Client: The target is a DUF2087 domain-containing protein from Micrococcales: MDRARSSDPTGVGDPAPATPPASVARFFRHGTLPVMPRRLADRDRVLAYVASRTLPVDDPVGERALTLRLAELTRDPVGLRRALVDAGLVTRTRDGAEYWRTRVTEFDAL

The starting minibinder is: EIIIELREREKGSGGYSVEFIIRVRSGKAEITVRSLKTKNGENYLFARVRRGKDVILIAQELSEDMTDEEVLEAMIEVALKFL

Computed backbone of the complex, before any changes:
Amino acid sequence: MDRARSSDPTGVGDPAPATPPASVARFFRHGTLPVMPRRLADRDRVLAYVASRTLPVDDPVGERALTLRLAELTRDPVGLRRALVDAGLVTRTRDGAEYWRTRVTEFDAL
Amino acid sequence: EIIIELREREKGSGGYSVEFIIRVRSGKAEITVRSLKTKNGENYLFARVRRGKDVILIAQELSEDMTDEEVLEAMIEVALKFL
């Protein structure tokens, strides 16, 4: 019996863990982001984690699905979604129906 | 090594399909290019370019009136550019 499997790792694009890593953990309270960090470098890192937590690198995510995932992290999911786009981490179709990653982050499993 | 995989599938959550997938491997480079068509006829190309541990993501809108052959040619051009 041949049990050979593709060795191509499918871990590329796995979501970042729900527990925030130490580099951003201080900005989260009870799994949510109550306010955006004031320093730009911290803001960029938090947004990078959010992108890696909520969108895979390979496939688009529908607008509603992405917004629901972001709602797990914030009381302003539409604002956070906008911030991801403004940061150049995510883009979308012209009609706004589908969102996808445009940049890898330090939190992606590569 | 060049692997071309033609794939049609039903739309995901937002009503898109992946039309073509091209995977190119040469030396340290591994490049995957995918085309996507939305239900409104928008065409997109996105690619993942891996060189060792470095990964770049590319997203590009394609003309809505491109034929399948033209889409494949664009995908191959991107793969070769980053090879």

Consultant: Every structure and binding outcome here comes from computation, not from measurement.

Client: The first step is Glu30Asp, at a binder strand position with no steady target contact. Would this variant beat the starting sequence?

Consultant: Probably not; they're predicted to be even. The shorter acid finds no steady partner either, so the parent sequence stays.

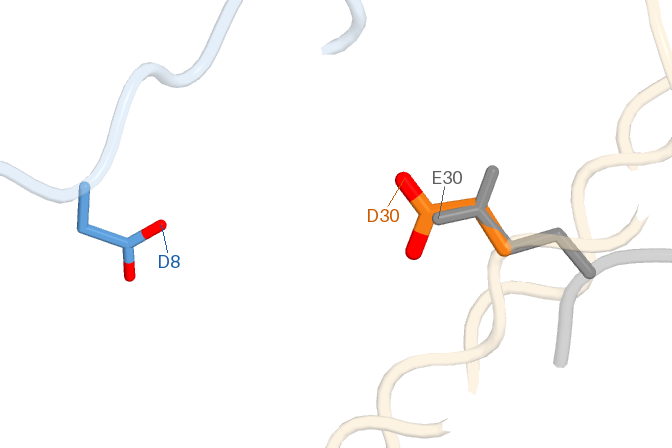
Glu30Asp near target Asp8, with the old side chain gray, the new one orange and target residues blue. Dashes in these pictures mark polar contacts in a single prediction; some don't hold up in repeat predictions, and the text doesn't count them.

Client: Binder Tyr44 packs against target Thr93 and Trp100 and hydrogen-bonds to the backbone of target Arg94. Does Tyr44Lys strengthen binding?

Consultant: No, predicted binding gets weaker, and the binder has no reliable placement. A flexible, charged chain probably cannot replace a ring against tryptophan.

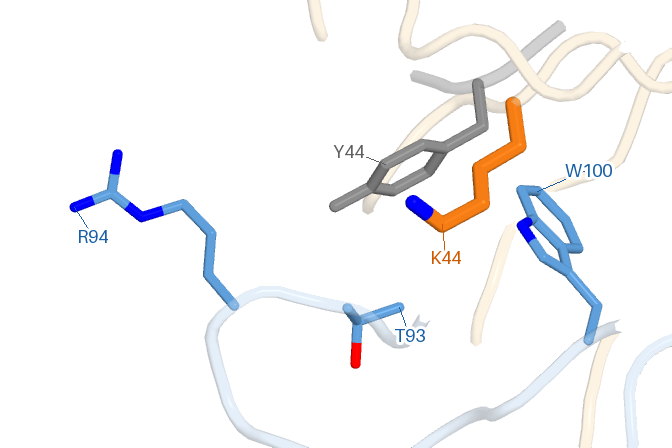
Tyr44Lys with target Thr93, Arg94 and Trp100.

Client: Binder Arg34 forms a salt bridge with target Asp59 and hydrogen-bonds to the backbone of target Asp58. How would Arg34Lys/Tyr44Trp change engagement?

Consultant: It strengthens predicted engagement and becomes the parent sequence. Lys34 keeps only the salt bridge, Trp44 packs on target Trp100, and binder Glu42 gains contacts with target Thr93 and the Asp95 backbone. Retaining a positive charge and a ring seems to suit these sites, though neither edit can be credited alone.

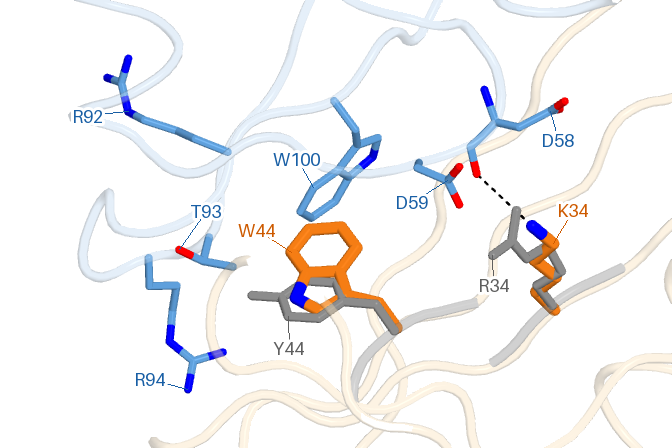
Arg34Lys/Tyr44Trp with target Asp58, Asp59, Thr93, Arg94 and Trp100.

Client: Binder Phe46 rests on target Pro60 and Trp100, and binder Ala59 on that same tryptophan. Could Phe46Ala/Ala59Gly give a tighter hold?

Consultant: No, the modelled hold is far looser, with no dependable pose. Both edits remove nonpolar packing, and glycine may also destabilize the strand.

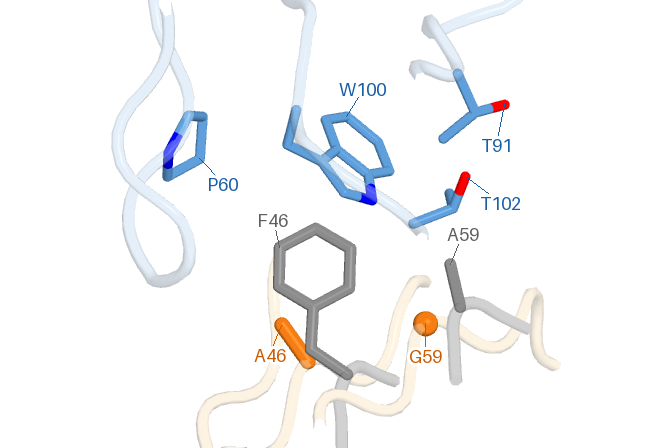
Phe46Ala/Ala59Gly with target Pro60 and Trp100.

Client: Binder Glu42 packs on target Thr93 and Arg94 and hydrogen-bonds to the Arg94 and Asp95 backbone, while binder Glu61 salt-bridges to that arginine. Would Glu42Leu/Glu61Arg beat the parent sequence?

Consultant: Probably not; it's predicted to fall far short, without a settled position. Removing both acids and adding a positive charge likely makes a poor partner for target Arg94.

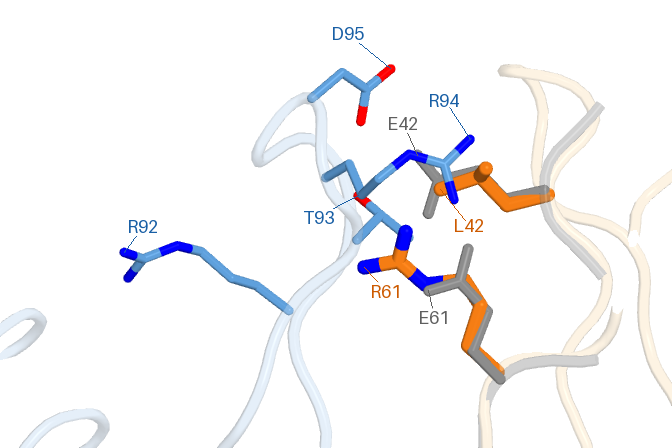
Glu42Leu/Glu61Arg laid onto the parent's pose, with target Thr93, Arg94 and Asp95.

Client: Binder Val55 touches target Val104 and Leu110. Along the same strand, Leu57 nestles against target Val57 and Arg101 through Val104. Does Val55Leu/Leu57Val strengthen binding?

Consultant: No, computed binding gets weaker. Leu55 keeps the same partners, but the new valine loses target Arg101 and Thr102, perhaps because it is too short. Binder Asn40 also loses its hydrogen bond to target Asp95.

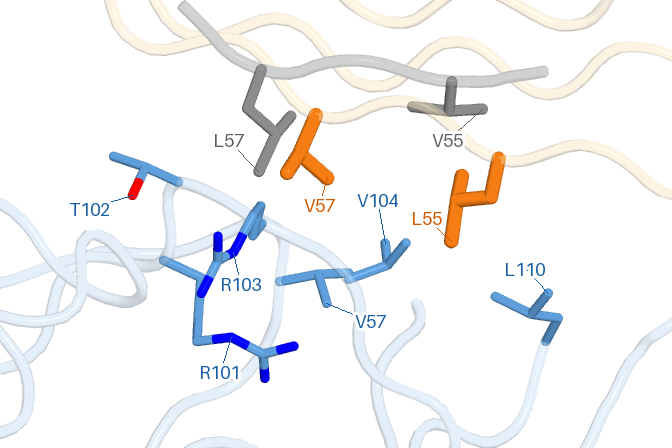
Val55Leu/Leu57Val with target Val57, Arg101 through Val104, and Leu110.

Client: Binder Arg50 only grazes target Val12 and Leu110. How would Arg50Lys change engagement?

Consultant: Predicted engagement is essentially unchanged, so the parent sequence stays. Lysine makes no lasting contact, suggesting those light touches matter little.

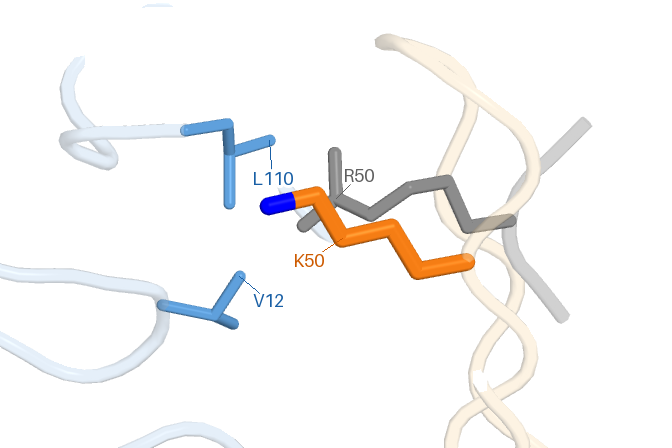
Arg50Lys with target Val12 and Leu110.

Client: Binder Arg48 pairs with target Asp58, as binder Glu61 does with target Arg94. Could Arg48Glu/Glu61Phe tighten the hold?

Consultant: No, a far looser hold is expected, and the pose is uncertain. Neither replacement can make the old salt bridge, and Glu48 may repel target Asp58.

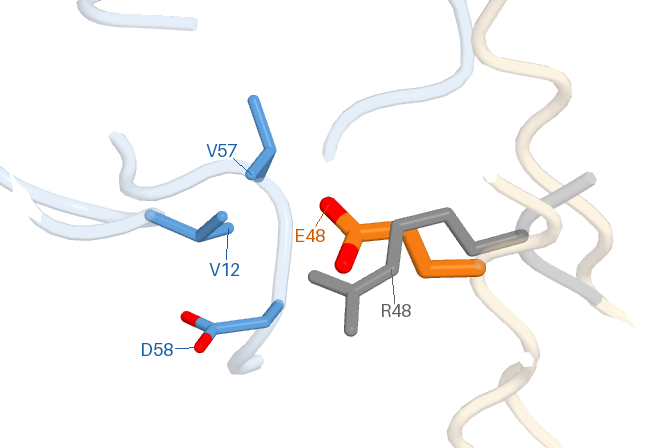
Arg48Glu with target Val12, Val57 and Asp58.

Client: Take binder Leu57 alone, in its niche between target Val57 and residues 101 to 104. Would Leu57Ala beat the parent sequence?

Consultant: Probably not; it's predicted to fall far short, with no trustworthy docking. A methyl group likely leaves empty the space that leucine fills.

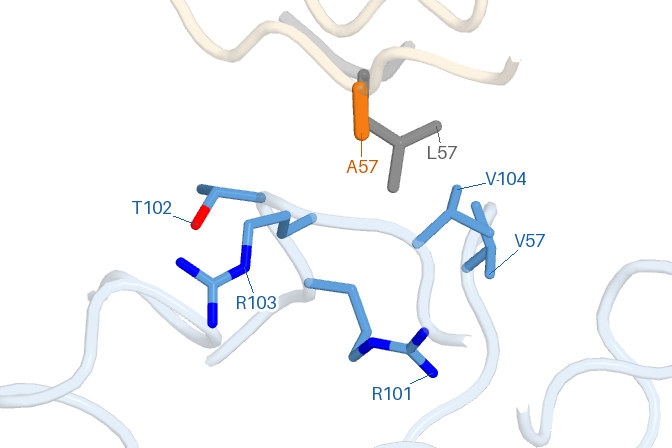
Leu57Ala with target Val57 and Arg101 through Val104.

Client: Binder Tyr16 lies against target Pro60 and Glu98. Does Tyr16Ile strengthen binding?

Consultant: No, modelled binding stays roughly where it was, and the edit is left behind. Ile16 has no steady contact, while binder Thr38 now packs on target Thr93. The ring appears dispensable here.

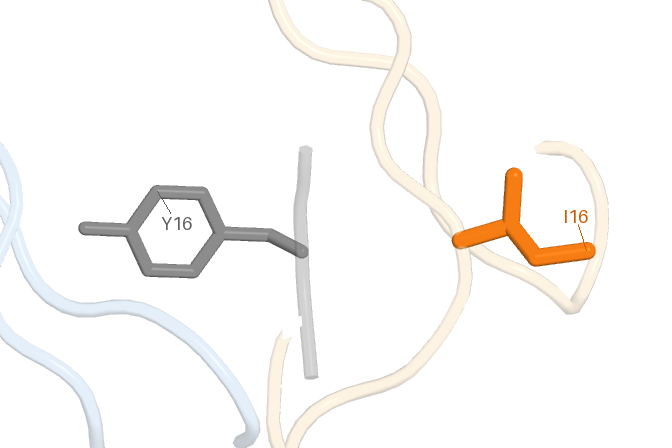
Tyr16Ile with the old binder laid onto the new pose, and no target residue close enough to draw.

Client: Binder Phe46 still covers target Pro60 and Trp100, and binder Val55 meets target Val104 and Leu110. How would Phe46Ile/Val55Met change engagement?

Consultant: It strengthens computed engagement, giving a new parent sequence. Ile46 keeps only target Trp100, Met55 adds target Val57 to its partners, and binder Tyr16 gains a hydrogen bond to the target Pro60 backbone. Methionine's reach across the nonpolar patch may help, but the edits' effects aren't separated.

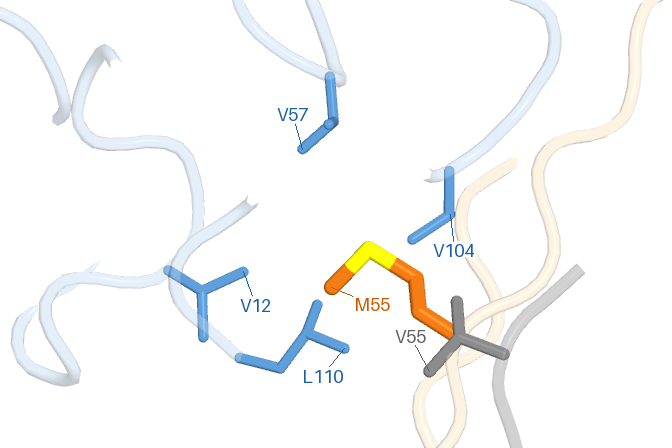
Val55Met with target Val12, Val57, Val104 and Leu110.

Client: Binder Lys34 has its salt bridge to target Asp59. Could Lys34Phe give a tighter hold?

Consultant: No, the predicted hold is far looser, and no convincing arrangement emerges. This acidic loop probably needs a positive partner, which arginine and lysine supply and phenylalanine cannot.

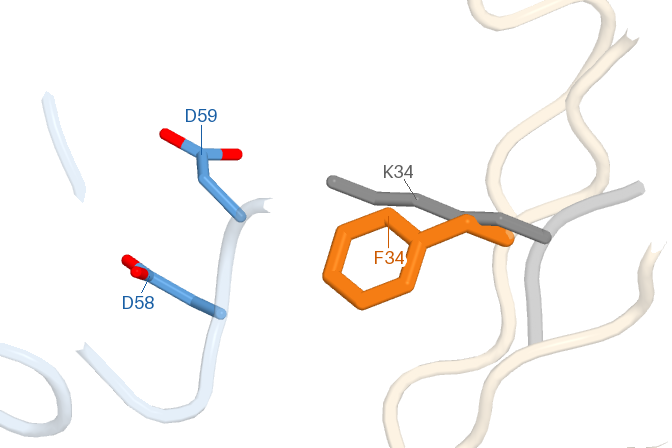
Lys34Phe with target Asp58 and Asp59.

Client: Binder Glu61 bridges to target Arg94. Would Glu61Gln beat the parent sequence?

Consultant: Probably not; it's expected to fall short. Gln61 merely brushes the arginine, and binder Glu42 loses its hydrogen bond to the target Asp95 backbone. Glutamine is nearly the same size, so the missing charge is the likely cause.

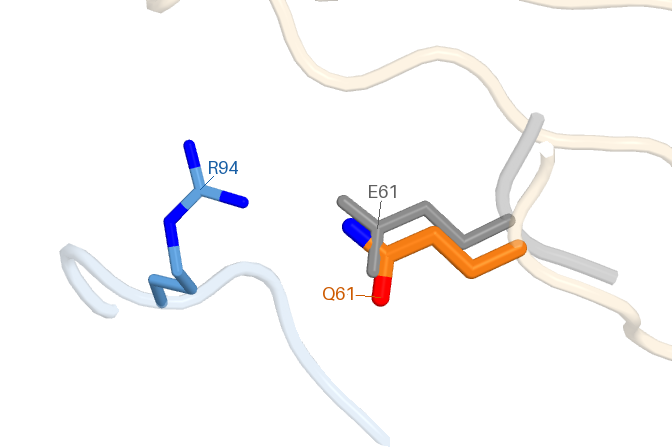
Glu61Gln with target Arg94.

Client: Binder Leu57 still sits against target Val57 and Arg101 through Val104. Does Leu57Tyr strengthen binding?

Consultant: No, predicted binding gets much weaker, with the placement unresolved. The rigid ring may be too bulky. Together with the alanine result, that suggests a narrow size preference.

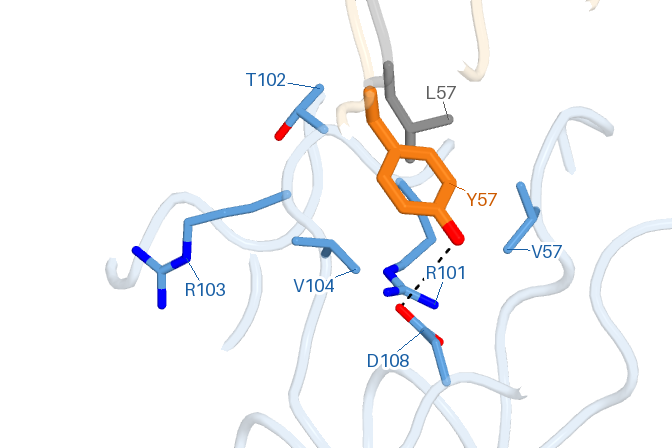
Leu57Tyr with target Val57, Arg101 through Val104, and Asp108.

Client: How would Arg50Pro/Leu57His change engagement, replacing both that leucine and the binder arginine that skims target Val12 and Leu110?

Consultant: It greatly weakens modelled engagement and leaves the pose in doubt. Proline can disrupt a strand, and polar histidine may suit the leucine's niche poorly; either could be responsible.

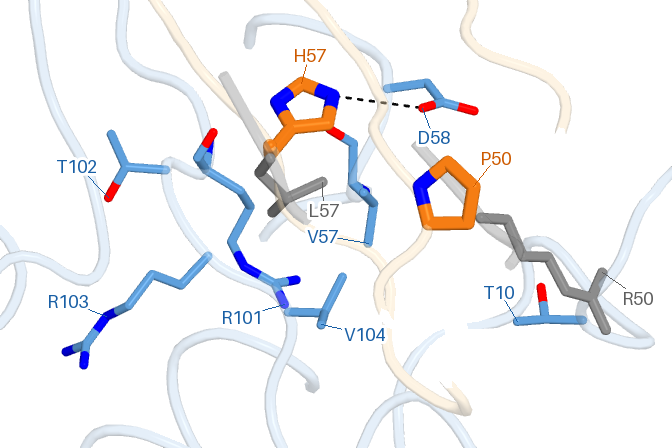
Arg50Pro/Leu57His with target Thr10, Val57, Asp58 and Arg101 through Val104.

Client: Could Arg50Met/Leu57Val, at the same lightly touching and closely packed binder positions, tighten the hold?

Consultant: No, the computed hold is far looser. Met50 has no stable partner, and the new valine reaches only target Val57. Binder Ile46 picks up target Asp58 and Pro60, but binder Asn40 and Glu42 lose contacts with target Asp95. Lost leucine packing is a plausible cause, though not isolated here.

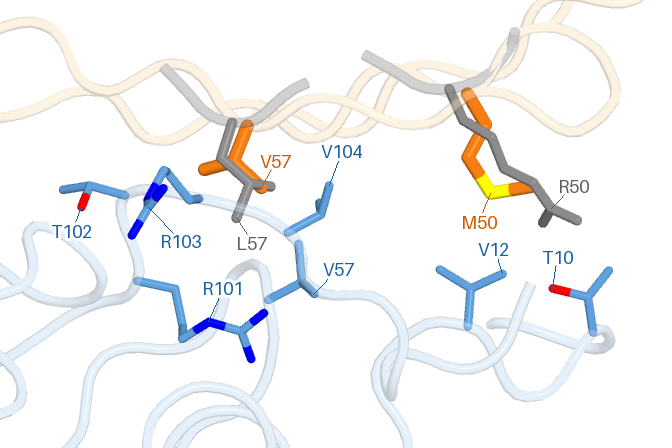
Arg50Met/Leu57Val with target Val12, Val57 and Arg101 through Val104.

Client: Binder Thr38, on a strand, makes only glancing contact with target Thr93. Would Thr38Phe beat the parent sequence?

Consultant: Most likely, yes, by a large predicted margin, and it becomes the parent sequence. Phe38 packs against target Pro60, Thr93, Glu98 and Trp100, probably covering a surface threonine was too small to reach. Binder Glu42 gains a salt bridge to target Arg94. These gains apparently outweigh losing the hydrogen bonds from binder Asn40 and Glu42 to target Asp95, and binder Ala59's packing on target Trp100.

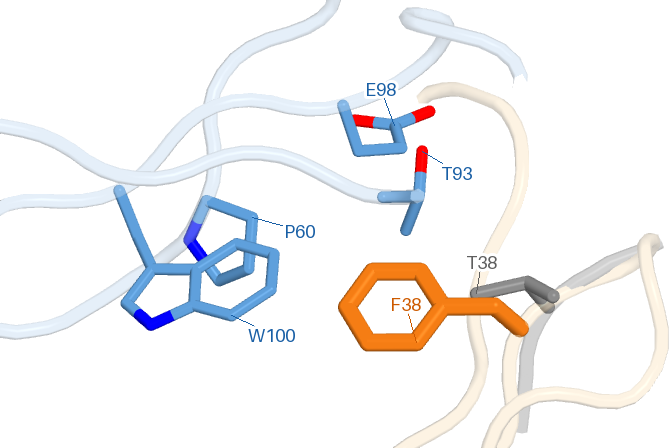
Thr38Phe with target Pro60, Thr93, Glu98 and Trp100.

Client: Gly15, in a binder loop, hardly contacts target Glu98. Does Gly15Glu strengthen binding?

Consultant: No, predicted binding stays about level, so the parent sequence stands. Glu15 packs on target Glu98 but brings like charges together, and the effects may cancel.

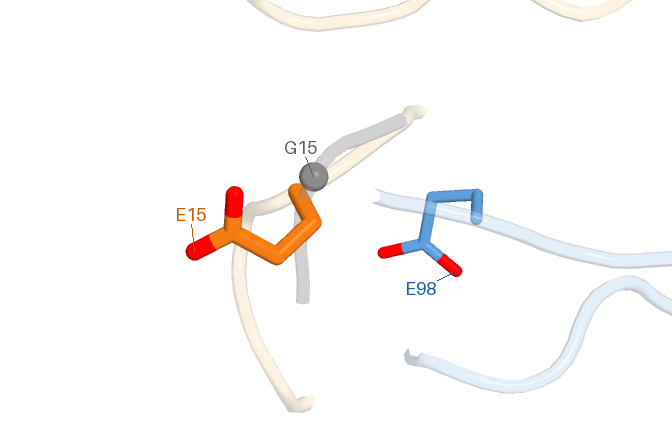
Gly15Glu with target Glu98.

Client: Binder loop residue Asn40 rests on target Asp95, and binder Trp44 on target Trp100. How would Asn40Arg/Trp44Asp change engagement?

Consultant: It sharply weakens expected engagement, with no clear binding position. Trading the ring for a charge is the likelier cause, echoing Tyr44Lys, though Arg40 isn't assessed alone.

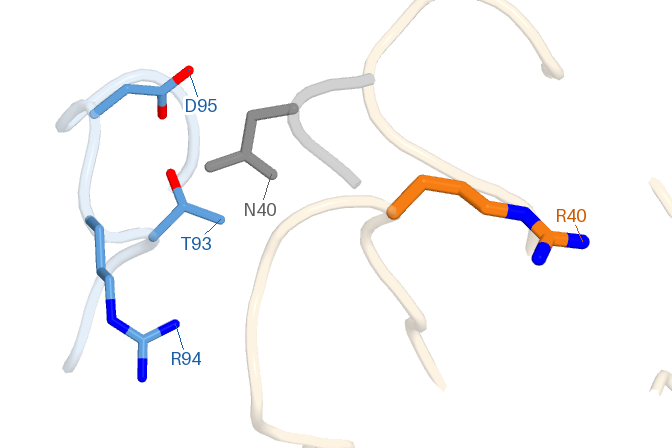
Asn40Arg laid onto the parent's pose, with target Thr93, Arg94 and Asp95.

Client: Which design comes out best overall?

Consultant: The one carrying Arg34Lys/Thr38Phe/Tyr44Trp/Phe46Ile/Val55Met. It is predicted to bind far better than the start, with a confidently modelled interface: EIIIELREREKGSGGYSVEFIIRVRSGKAEITVKSLKFKNGENWLIARVRRGKDMILIAQELSEDMTDEEVLEAMIEVALKFL

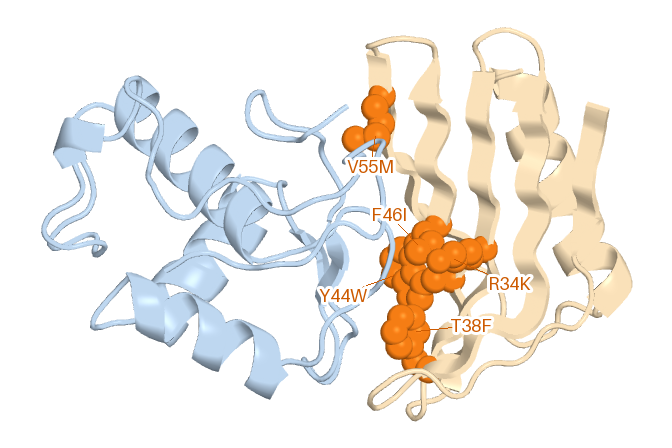
The final complex, with the target pale blue, the binder pale orange and side chains that differ from the start as orange spheres.

Client: What does this target want from a binder?

Consultant: The predictions favor nonpolar packing on two patches. Around target Pro60 and Trp100, they favor phenylalanine at binder position 38, an aromatic ring at 44 and a sizeable hydrophobic residue at 46. Around target Val57 and Val104, they favor leucine at binder position 57, with methionine at 55 extending to target Leu110. Trp44, Ile46 and Met55 each arrive in paired edits, so their individual value is less certain.

They also favor complementary charges: positive at binder 34 for target Asp59 and negative at binder 61 for target Arg94. Binder Arg48 facing target Asp58, and binder Glu42 facing target Arg94, look worth keeping, though that evidence comes from paired edits.

Binder positions 15, 16, 30 and 50 tolerate the single substitutions tried, without gain. The predictions argue against shrinking Leu57 or giving it a ring, putting a charge at 44, stripping the packing from 46 and 59 together, and neutralizing or reversing the salt-bridging charges.